# Substitutions in a nanobody against a DUF433 protein

The target is a bacterial DUF433 domain-containing protein, and the sequence used here may represent a single domain of it. The site addressed by the binder, a 119-residue nanobody (VHH), combines helical surface with neighboring loops.

Target sequence: MKNFDRITFNPAVMGGKPCLRGLRVTVGTVVGLIASGYTFADVLDLYPYLEADDITEALRYAAWRSEEVELPLVAA

Starting nanobody: EVQLVESGGGLVQPGGSLRLSCAASGFTFDEYFMSWVRQAPGKGLEWIGRINPDGYAKYNPSLQSLVTISRDNSKNTLYLQMNSLRAEDTATYYCARWESPESPTLAYWGQGTTVTVSS

Predicted complex (target, then binder):
């Protein structure tokens, strides 16, 4: 089990999506920005209250989630 | 559908102040970056600034002393406060939403509200 101290889940914030430290920035948004070619510095310019470790942890969380096995739900 | 409706424009004297509003509907407002952009008559678009979902704003440095961007997520409303207005601030003012939380293209625009600064 991985420890993700910076990842928070609050129904009142972004609909309960995984966010950084209770702020209105989701893990998905950070990962999407990096995937679109943003550097860490570019992300921190958009969200100046974040730290590089927040971005790293968002990426690690996404990597951990992507290892989740999807089982077929097909009823014959 | 995404809708952005600006209001609060009008005629104002030099040195005056004005607050523009942008009413947003059709999307989850508190998840998106919003921007203000203006266009003076016969001129190109001029970026005023942006504001993230948590209320942190960044401004065009040439306008930073004149404007304040804020938002009220409970009312789905974006604001532009303008102070010490001059004739060169005469323009149509637009609010815009980023295409998505991870894409900064200004894809959705209001119709604009016109501000005229004149004696």
């Amino acid at each position: 089990m991985k420890n993700f101290d910076r990842i928070t889940f609050n129904p009142a914030v972004m609909g309960g999506k995984p966010c950084l430290r209770g702020l209105r920035v989701t893990v998905g948004t950070v990962v999407g920005l990096i995937a679109s070619g943003y550097t860490f510095a570019d992300v921190l310019d958009l969200y100046p209250y974040l730290e590089a470790d927040d971005i790293t942890e968002a990426l690690r969380y996404a990597a951990w989630r992507s290892e989740e096995v999807e089982l077929p739900l097909v009823a014959a | 559908e995404v809708q952005l409706v600006e209001s609060g424009g009008g005629l104002v004297q030099p040195g005056g102040s004005l607050r523009l509003s942008c009413a947003a509907s059709g999307f989850t407002f508190d998840e998106y970056f919003m921007s203000w952009v203006r266009q003076a008559p016969g001129k190109g678009l001029e970026w005023i600034g942006r504001i993230n979902p948590d209320g942190y704003a960044k401004y065009n440095p040439s306008l930073q002393s004149l404007v304040t961007i804020s938002r009220d997520n409970s009312k789905n409303t974006l604001y532009l406060q303008m102070n010490s207005l001059r004739a060169e601030d005469t323009a149509t003012y637009y609010c815009a939403r980023w295409e998505s939380p991870e894409s900064p293209t200004l894809a959705y625009w209001g119709q604009g509200t016109t501000v005229t600064v004149s004696s």

All structures and effects on binding described here are computed, not measured. Residues are numbered sequentially along each chain, without an antibody numbering scheme.

In the starting model, the nanobody's first binding loop, CDR1, meets target Met14, Arg24, Leu46 and Tyr47. CDR2 covers target Leu23, Arg24 and much of the stretch from Asp45 to Tyr49, while CDR3 reaches target Thr29, Gly32, Leu33, Tyr38 and Leu46. Each step modifies the running best and is compared with it, and substitutions carry forward only where stated.

## CDR3 beside target Tyr38

Step 1, Pro104Asn, replaces a CDR3 proline that rests against target Tyr38. The variant ranks higher and becomes the running best. Asn104 has no steady partner, but binder Glu102 now touches target Tyr38 and hydrogen-bonds to it through its own backbone, and binder Asp54 gains a salt bridge to target Arg24. CDR3 loses packing against target Thr29 and Gly32. Removing the rigid proline may let the loop settle more favorably.

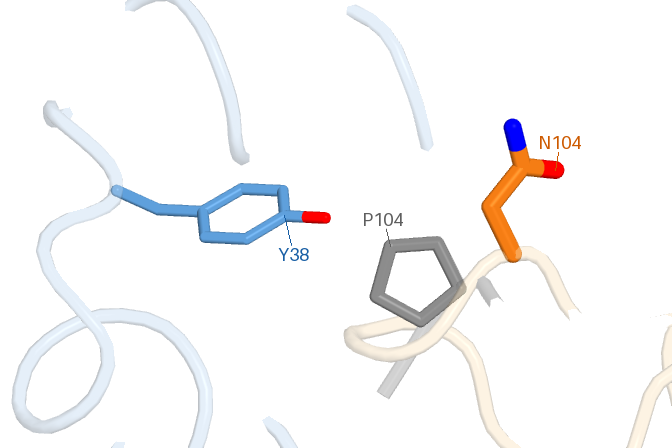
Pro104Asn beside target Tyr38, with the old side chain in gray, the new one in orange and the target in blue. The close-ups each come from a single predicted structure, whose polar contacts are dashed; the description keeps to bonds found in a majority of the models.

## CDR1 and CDR2 around target Met14, Arg24 and Asp45 to Tyr49

Step 2 pairs Phe33Val in CDR1 with Asn52Gln in CDR2. The phenylalanine lies against target Leu46 and Tyr47, while the asparagine hydrogen-bonds to the Leu46 backbone and to target Tyr49, which it also touches. The pair is strongly disfavored, and no reliable binding arrangement emerges. A smaller hydrophobic surface, an overlong amide side chain or both could be responsible.

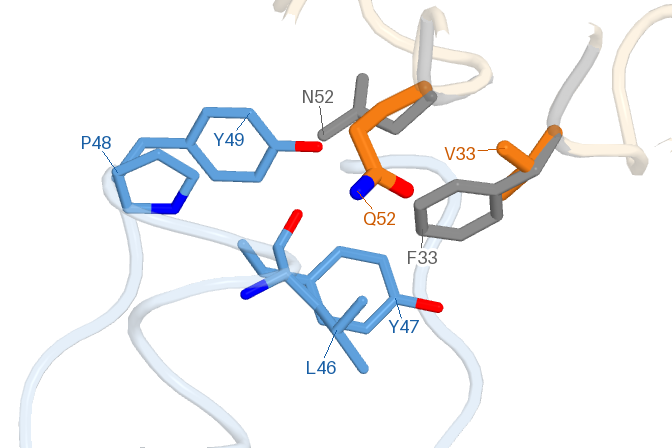
Phe33Val and Asn52Gln, overlaid on the earlier pose, with target Leu46, Tyr47, Pro48 and Tyr49.

In step 3, Arg50His changes the CDR2 residue that hydrogen-bonds to the backbone of target Asp45. This is predicted to diminish binding sharply, leaving the nanobody's placement uncertain. Histidine is shorter and mostly uncharged, so it probably cannot match arginine's reach toward this acidic spot.

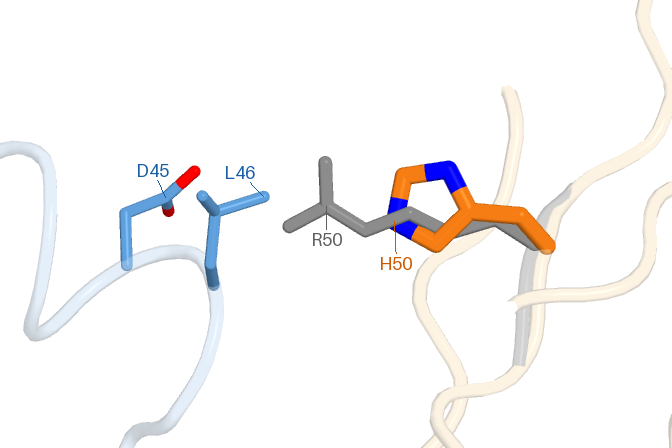
Arg50His, placed on the earlier pose, near target Asp45 and Leu46.

Step 4 combines Glu31Phe, at a CDR1 contact with target Met14, and Tyr56Met, at a CDR2 contact with target Pro48 and Tyr49. The variant ranks far lower and yields no dependable model of the complex. It gives up both a charge and a flat ring suited to stacking on proline, and either loss may matter.

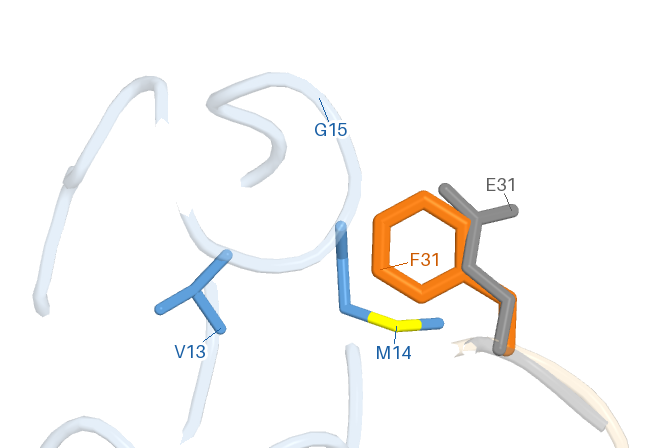
Glu31Phe, overlaid on the earlier pose, beside target Val13, Met14 and Gly15.

Step 5 is Asp54Gln in CDR2. The aspartate nestles among target Leu23, Arg24 and Tyr49, forming a salt bridge with Arg24 and hydrogen bonds to its backbone and to Tyr49. The calculation heavily disfavors the substitution and cannot place the binder with confidence. Glutamine can hydrogen-bond but is neutral, which suggests that the negative charge matters here.

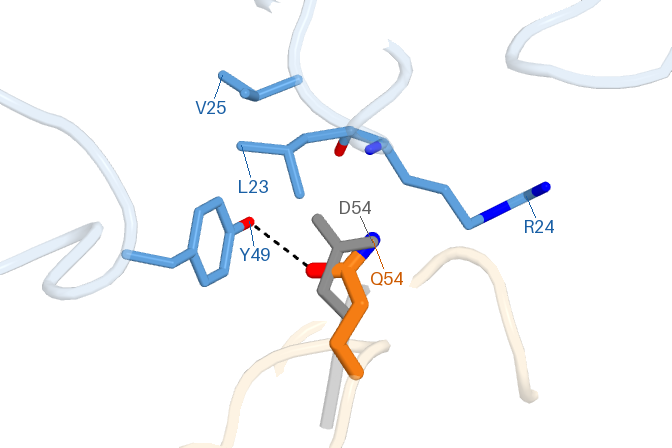
Asp54Gln among target Leu23, Arg24, Val25 and Tyr49.

Step 6, Arg50Leu, puts a hydrophobic side chain where arginine bonds to the backbone of target Asp45. Predicted binding falls steeply, with no clear docking geometry. A leucine side chain cannot donate a hydrogen bond, a likely handicap in this polar setting.

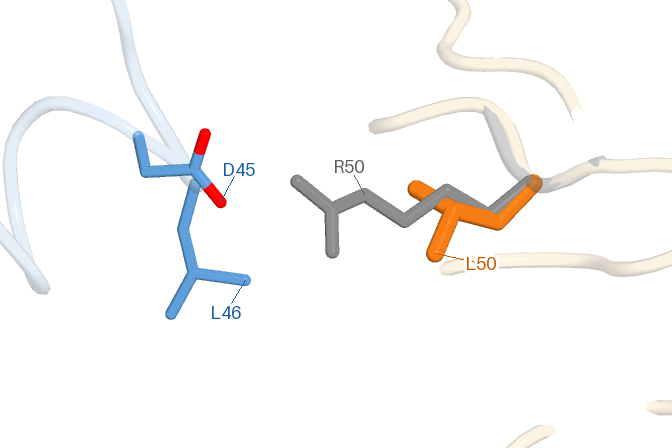
Arg50Leu, set on the earlier pose, with target Asp45 and Leu46.

Step 7 makes the CDR1 substitutions Glu31Asp and Phe33Tyr, where the glutamate touches target Met14 and the phenylalanine touches target Leu46 and Tyr47. Together they rank much lower, and their contacts cannot be assigned. The shorter acid or the added hydroxyl may fit poorly, but this step does not separate them.

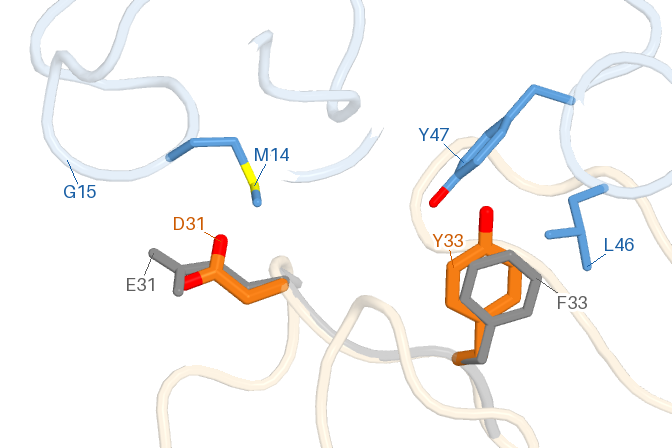
Glu31Asp and Phe33Tyr, overlaid on the earlier pose, with target Met14, Gly15, Leu46 and Tyr47.

In step 8, Tyr56Pro replaces the CDR2 ring that lies on target Pro48 and Tyr49. The variant is strongly disfavored and has no well-defined bound position. Proline offers less packing surface and restricts the backbone, so it may both uncover this patch and distort the loop.

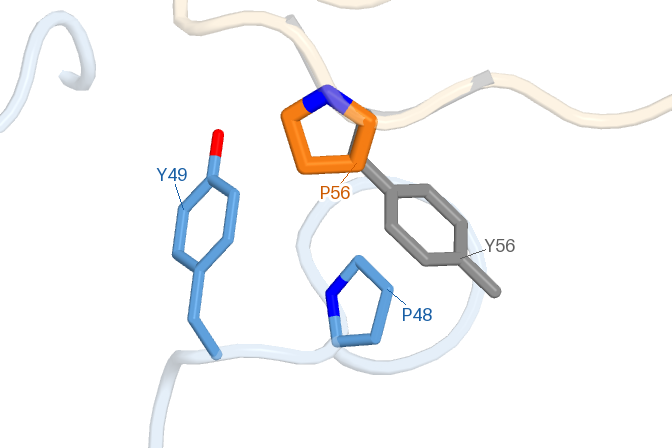
Tyr56Pro, placed on the earlier pose, beside target Pro48 and Tyr49.

Step 9, Asn52Val, exchanges the CDR2 amide that hydrogen-bonds to target Tyr49 and the backbone of target Leu46. It is predicted to diminish binding greatly, and the complex is left unresolved. Valine is similar in size but branched and nonpolar, pointing to the hydrogen bonds as the probable loss.

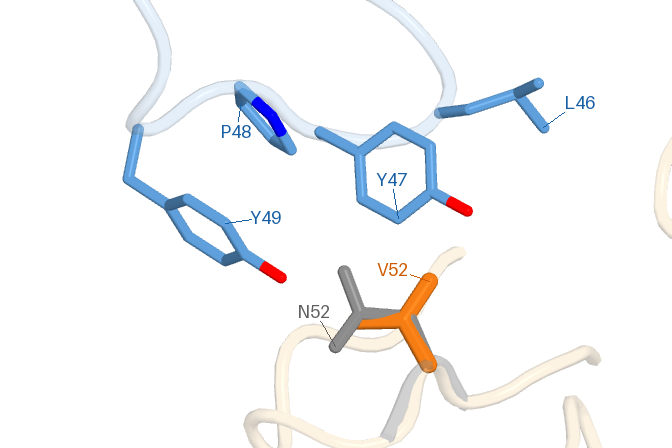
Asn52Val, set on the earlier pose, with target Leu46 through Tyr49.

Step 10 applies Phe33Tyr alone, at the CDR1 contact with target Leu46 and Tyr47. The design ranks far lower, without a trustworthy pose. The hydroxyl is thus enough to cause a loss like that of step 7, perhaps because this hydrophobic patch gives it neither room nor a partner.

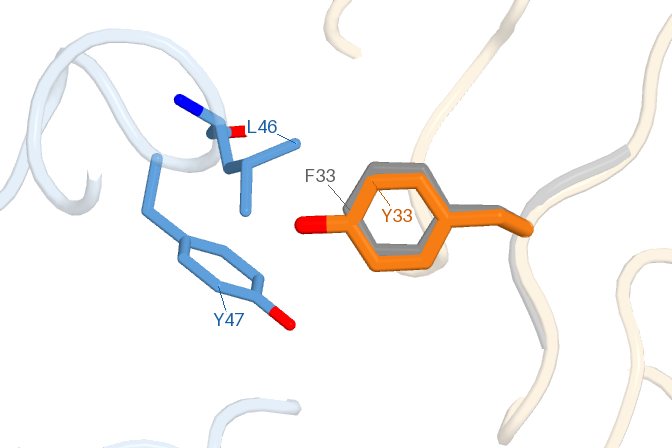
Phe33Tyr, overlaid on the earlier pose, against target Leu46 and Tyr47.

In step 11, Glu31Met alters the CDR1 residue lying against target Met14. The calculation disfavors it by a wide margin and settles on no convincing arrangement. The Met14 contact does not explain this, since methionine could also pack there; glutamate's charge or polarity may contribute in another way.

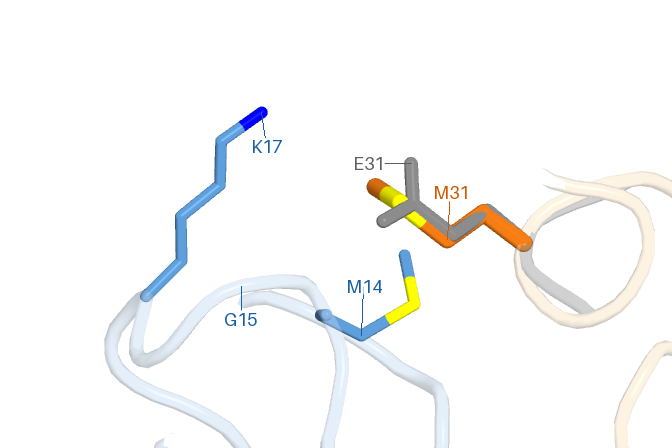
Glu31Met, placed on the earlier pose, near target Met14, Gly15 and Lys17.

## The CDR3 tip and the CDR1 and CDR2 contacts

Step 12, Pro101Met, changes a CDR3 proline that only grazes target Thr29, Leu33, Tyr38, Leu46 and Tyr47. Binding is predicted to diminish substantially, and the new contacts are uncertain. The proline may hold the loop's shape, or the space may be too tight for methionine.

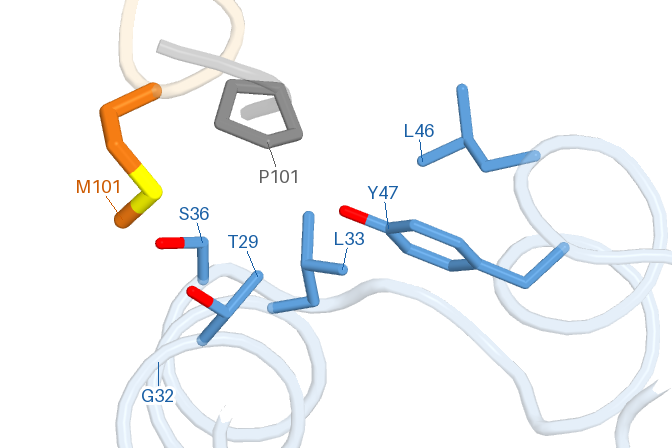
Pro101Met, set on the earlier pose, among target Thr29, Gly32, Leu33, Ser36, Leu46 and Tyr47.

Step 13 joins Asp30Tyr in CDR1 to Asn52Ile in CDR2. The aspartate touches target Arg24 and forms a salt bridge with it, and the asparagine bonds to target Tyr49 and the Leu46 backbone. This combination ranks much lower and cannot be reliably positioned. Each substitution removes a polar group matched to the target, so either could account for the drop.

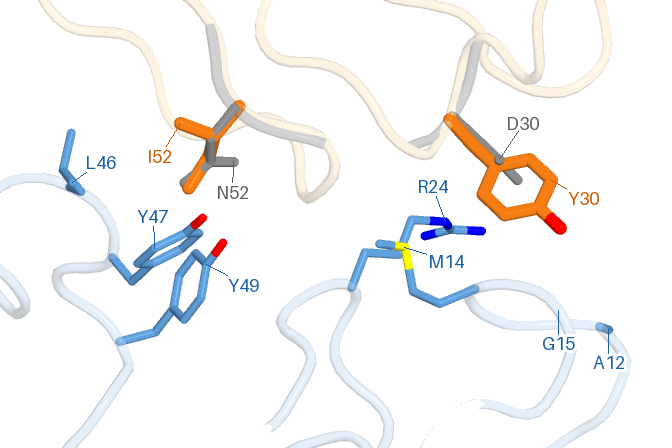
Asp30Tyr and Asn52Ile, overlaid on the earlier pose, with target residues including Met14, Arg24, Leu46 and Tyr49.

Step 14 introduces Phe33Ile in CDR1 and Glu102Phe in CDR3. Binder Phe33 covers target Leu46 and Tyr47, while binder Glu102 touches target Tyr38 and makes a backbone hydrogen bond to it. The rank is essentially unchanged, and the running best is retained.

Ile33 keeps only target Leu46, and Phe102 lies on target Thr29 and Gly32. Binder Glu31 gains a salt bridge to target Lys17, and binder Asn52 reaches target Tyr47. However, binder Asp30 stops packing against target Arg24, and binder Asp54 loses its Arg24 salt bridge and its hydrogen bond to target Tyr49. Gains and losses plausibly cancel, though neither substitution is isolated.

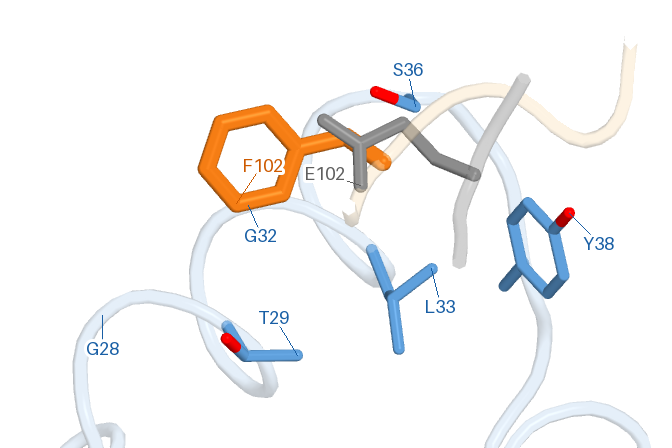
Glu102Phe with target Gly28, Thr29, Gly32, Leu33, Ser36 and Tyr38.

Step 15, Arg50Pro, revisits the CDR2 hydrogen bond to the backbone of target Asp45. The variant is heavily disfavored, with no credible bound geometry. Like histidine and leucine, proline lacks arginine's long, positively charged side chain, the simplest inferred cause for all three results.

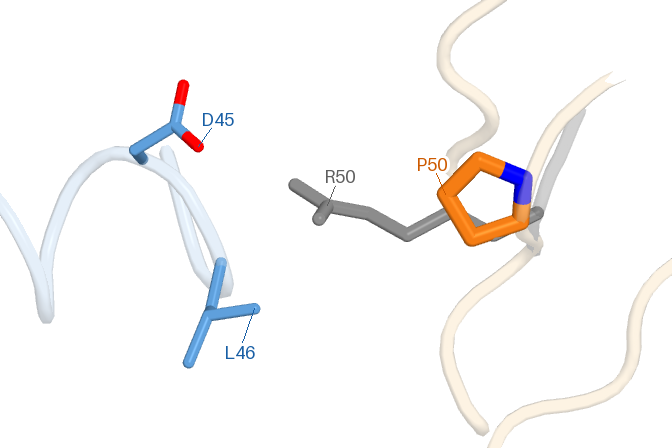
Arg50Pro, placed on the earlier pose, beside target Asp45 and Leu46.

Step 16 combines Asp54Glu in CDR2 with Asn104Arg in CDR3. The aspartate touches target Leu23 and bonds to target Arg24 and Tyr49, whereas the asparagine has no lasting contact. The pair is predicted to boost binding greatly, and both substitutions enter the running best.

Glu54 preserves the packing and both the salt bridge and backbone hydrogen bond with target Arg24, but loses the hydrogen bond to Tyr49. Arg104 reaches target Leu46, and binder Pro101 settles onto target Thr29 and Leu33, while binder Glu102 no longer packs against target Tyr38. The longer side chains may seat the loops better, but the credit cannot be divided. The contrast with the similarly sized glutamine of step 5 supports a role for charge at position 54.

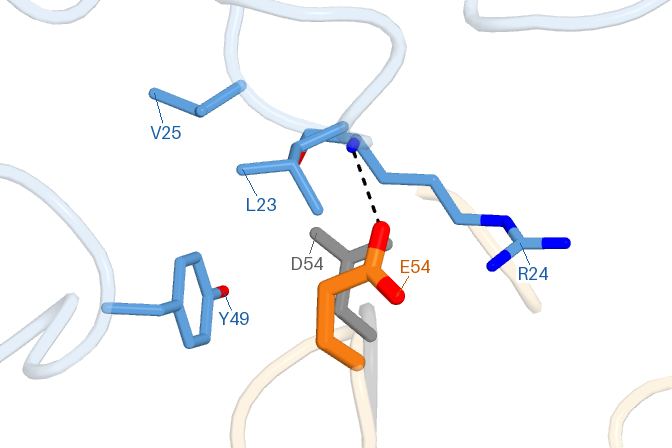
Asp54Glu among target Leu23, Arg24, Val25 and Tyr49.

In step 17, Glu102Asp shortens a CDR3 residue that now touches target Leu33 and still bonds through its backbone to target Tyr38. The variant ranks lower. Asp102 keeps the Leu33 contact but loses the hydrogen bond, possibly because the shorter side chain shifts the loop's backbone.

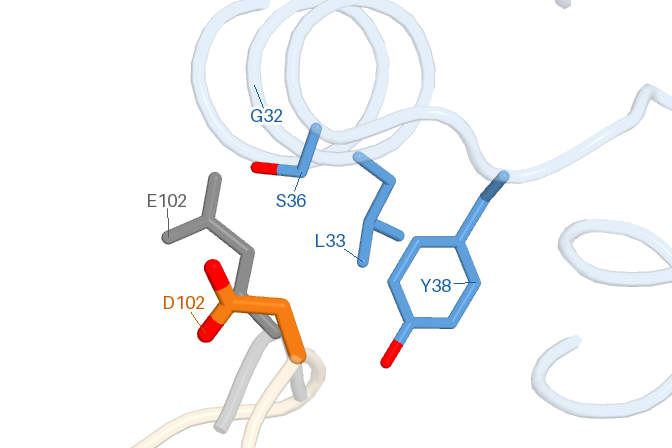
Glu102Asp near target Gly32, Leu33, Ser36 and Tyr38.

## CDR2 around target Tyr49

Step 18, Asn52Trp, places a large ring where the asparagine hydrogen-bonds to target Tyr49 and the Leu46 backbone. The calculation strongly disfavors it and finds no secure placement. Tryptophan probably cannot reproduce the small amide's bonding geometry, a limitation shared by the other replacements at this position.

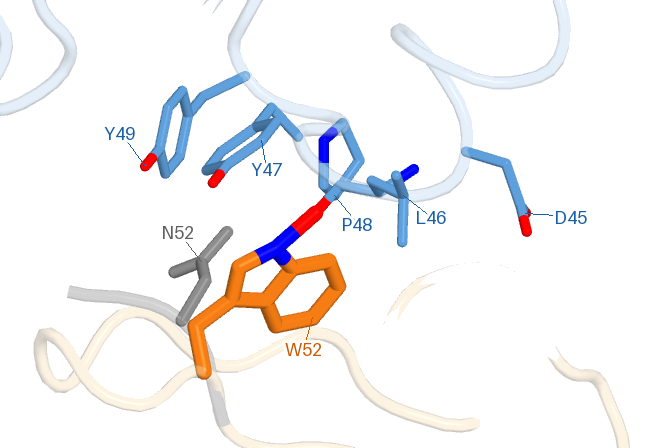
Asn52Trp with target Asp45 through Tyr49.

Step 19 pairs Pro53Ala, at a contact with target Arg24, and Tyr56Phe, at the contact with target Pro48 and Tyr49. The variant ranks far lower. Both new residues keep those partners, although binder Pro101 loses its packing against target Thr29 and Leu33. The local contacts do not explain the loss; a change in CDR2 may subtly tilt the nanobody.

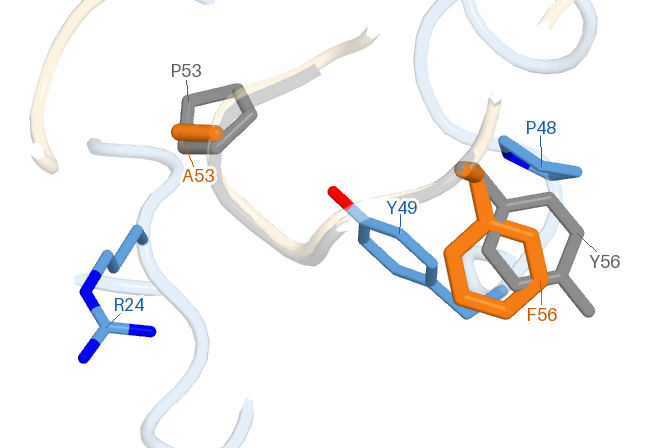
Pro53Ala and Tyr56Phe beside target Arg24, Pro48 and Tyr49.

## The interface as a whole

The best design overall comes from step 16 and differs from the start by Asp54Glu and Pro104Arg. It ranks far higher than the starting nanobody, and its interface is predicted with confidence.

Best design: EVQLVESGGGLVQPGGSLRLSCAASGFTFDEYFMSWVRQAPGKGLEWIGRINPEGYAKYNPSLQSLVTISRDNSKNTLYLQMNSLRAEDTATYYCARWESPESRTLAYWGQGTTVTVSS

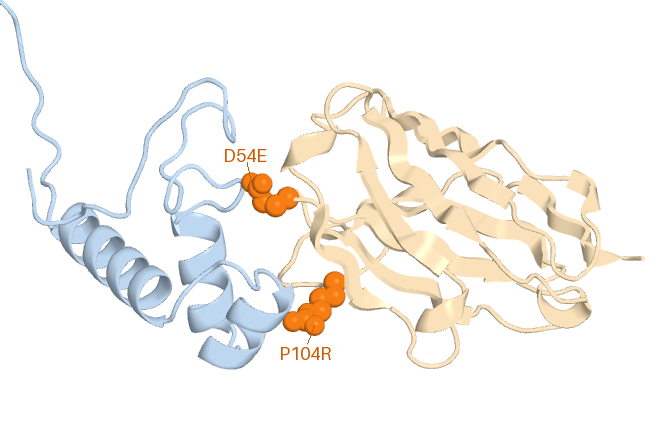
The final complex, with the target in pale blue, the binder in pale orange and binder Glu54 and Arg104 as orange spheres.

The predictions favor a binder anchored by closely matched polar groups in CDR2. These are a long, positive Arg50 against target Asp45, a compact Asn52 bonding to target Tyr49 and the Leu46 backbone, and an acid at position 54 against target Arg24. Beside them, the favored arrangement keeps binder Pro53 and Tyr56, with the tyrosine ring on target Pro48 and Tyr49.

In CDR1, the predictions favor Glu31 and a hydrophobic residue at position 33 over target Leu46: phenylalanine, or isoleucine when accompanied by Phe102. Binder Asp30 also pairs with target Arg24, though it is never varied alone. In CDR3, they favor Pro101, glutamate over aspartate at 102, and a replacement for proline at 104, with arginine ranking best in the company of Glu54.

The changes to avoid are those that neutralize binder position 31, 50 or 54, replace the small amide at 52, or put proline at 56. Even conservative substitutions call for care, since a single added hydroxyl on binder Phe33 is predicted to diminish binding sharply.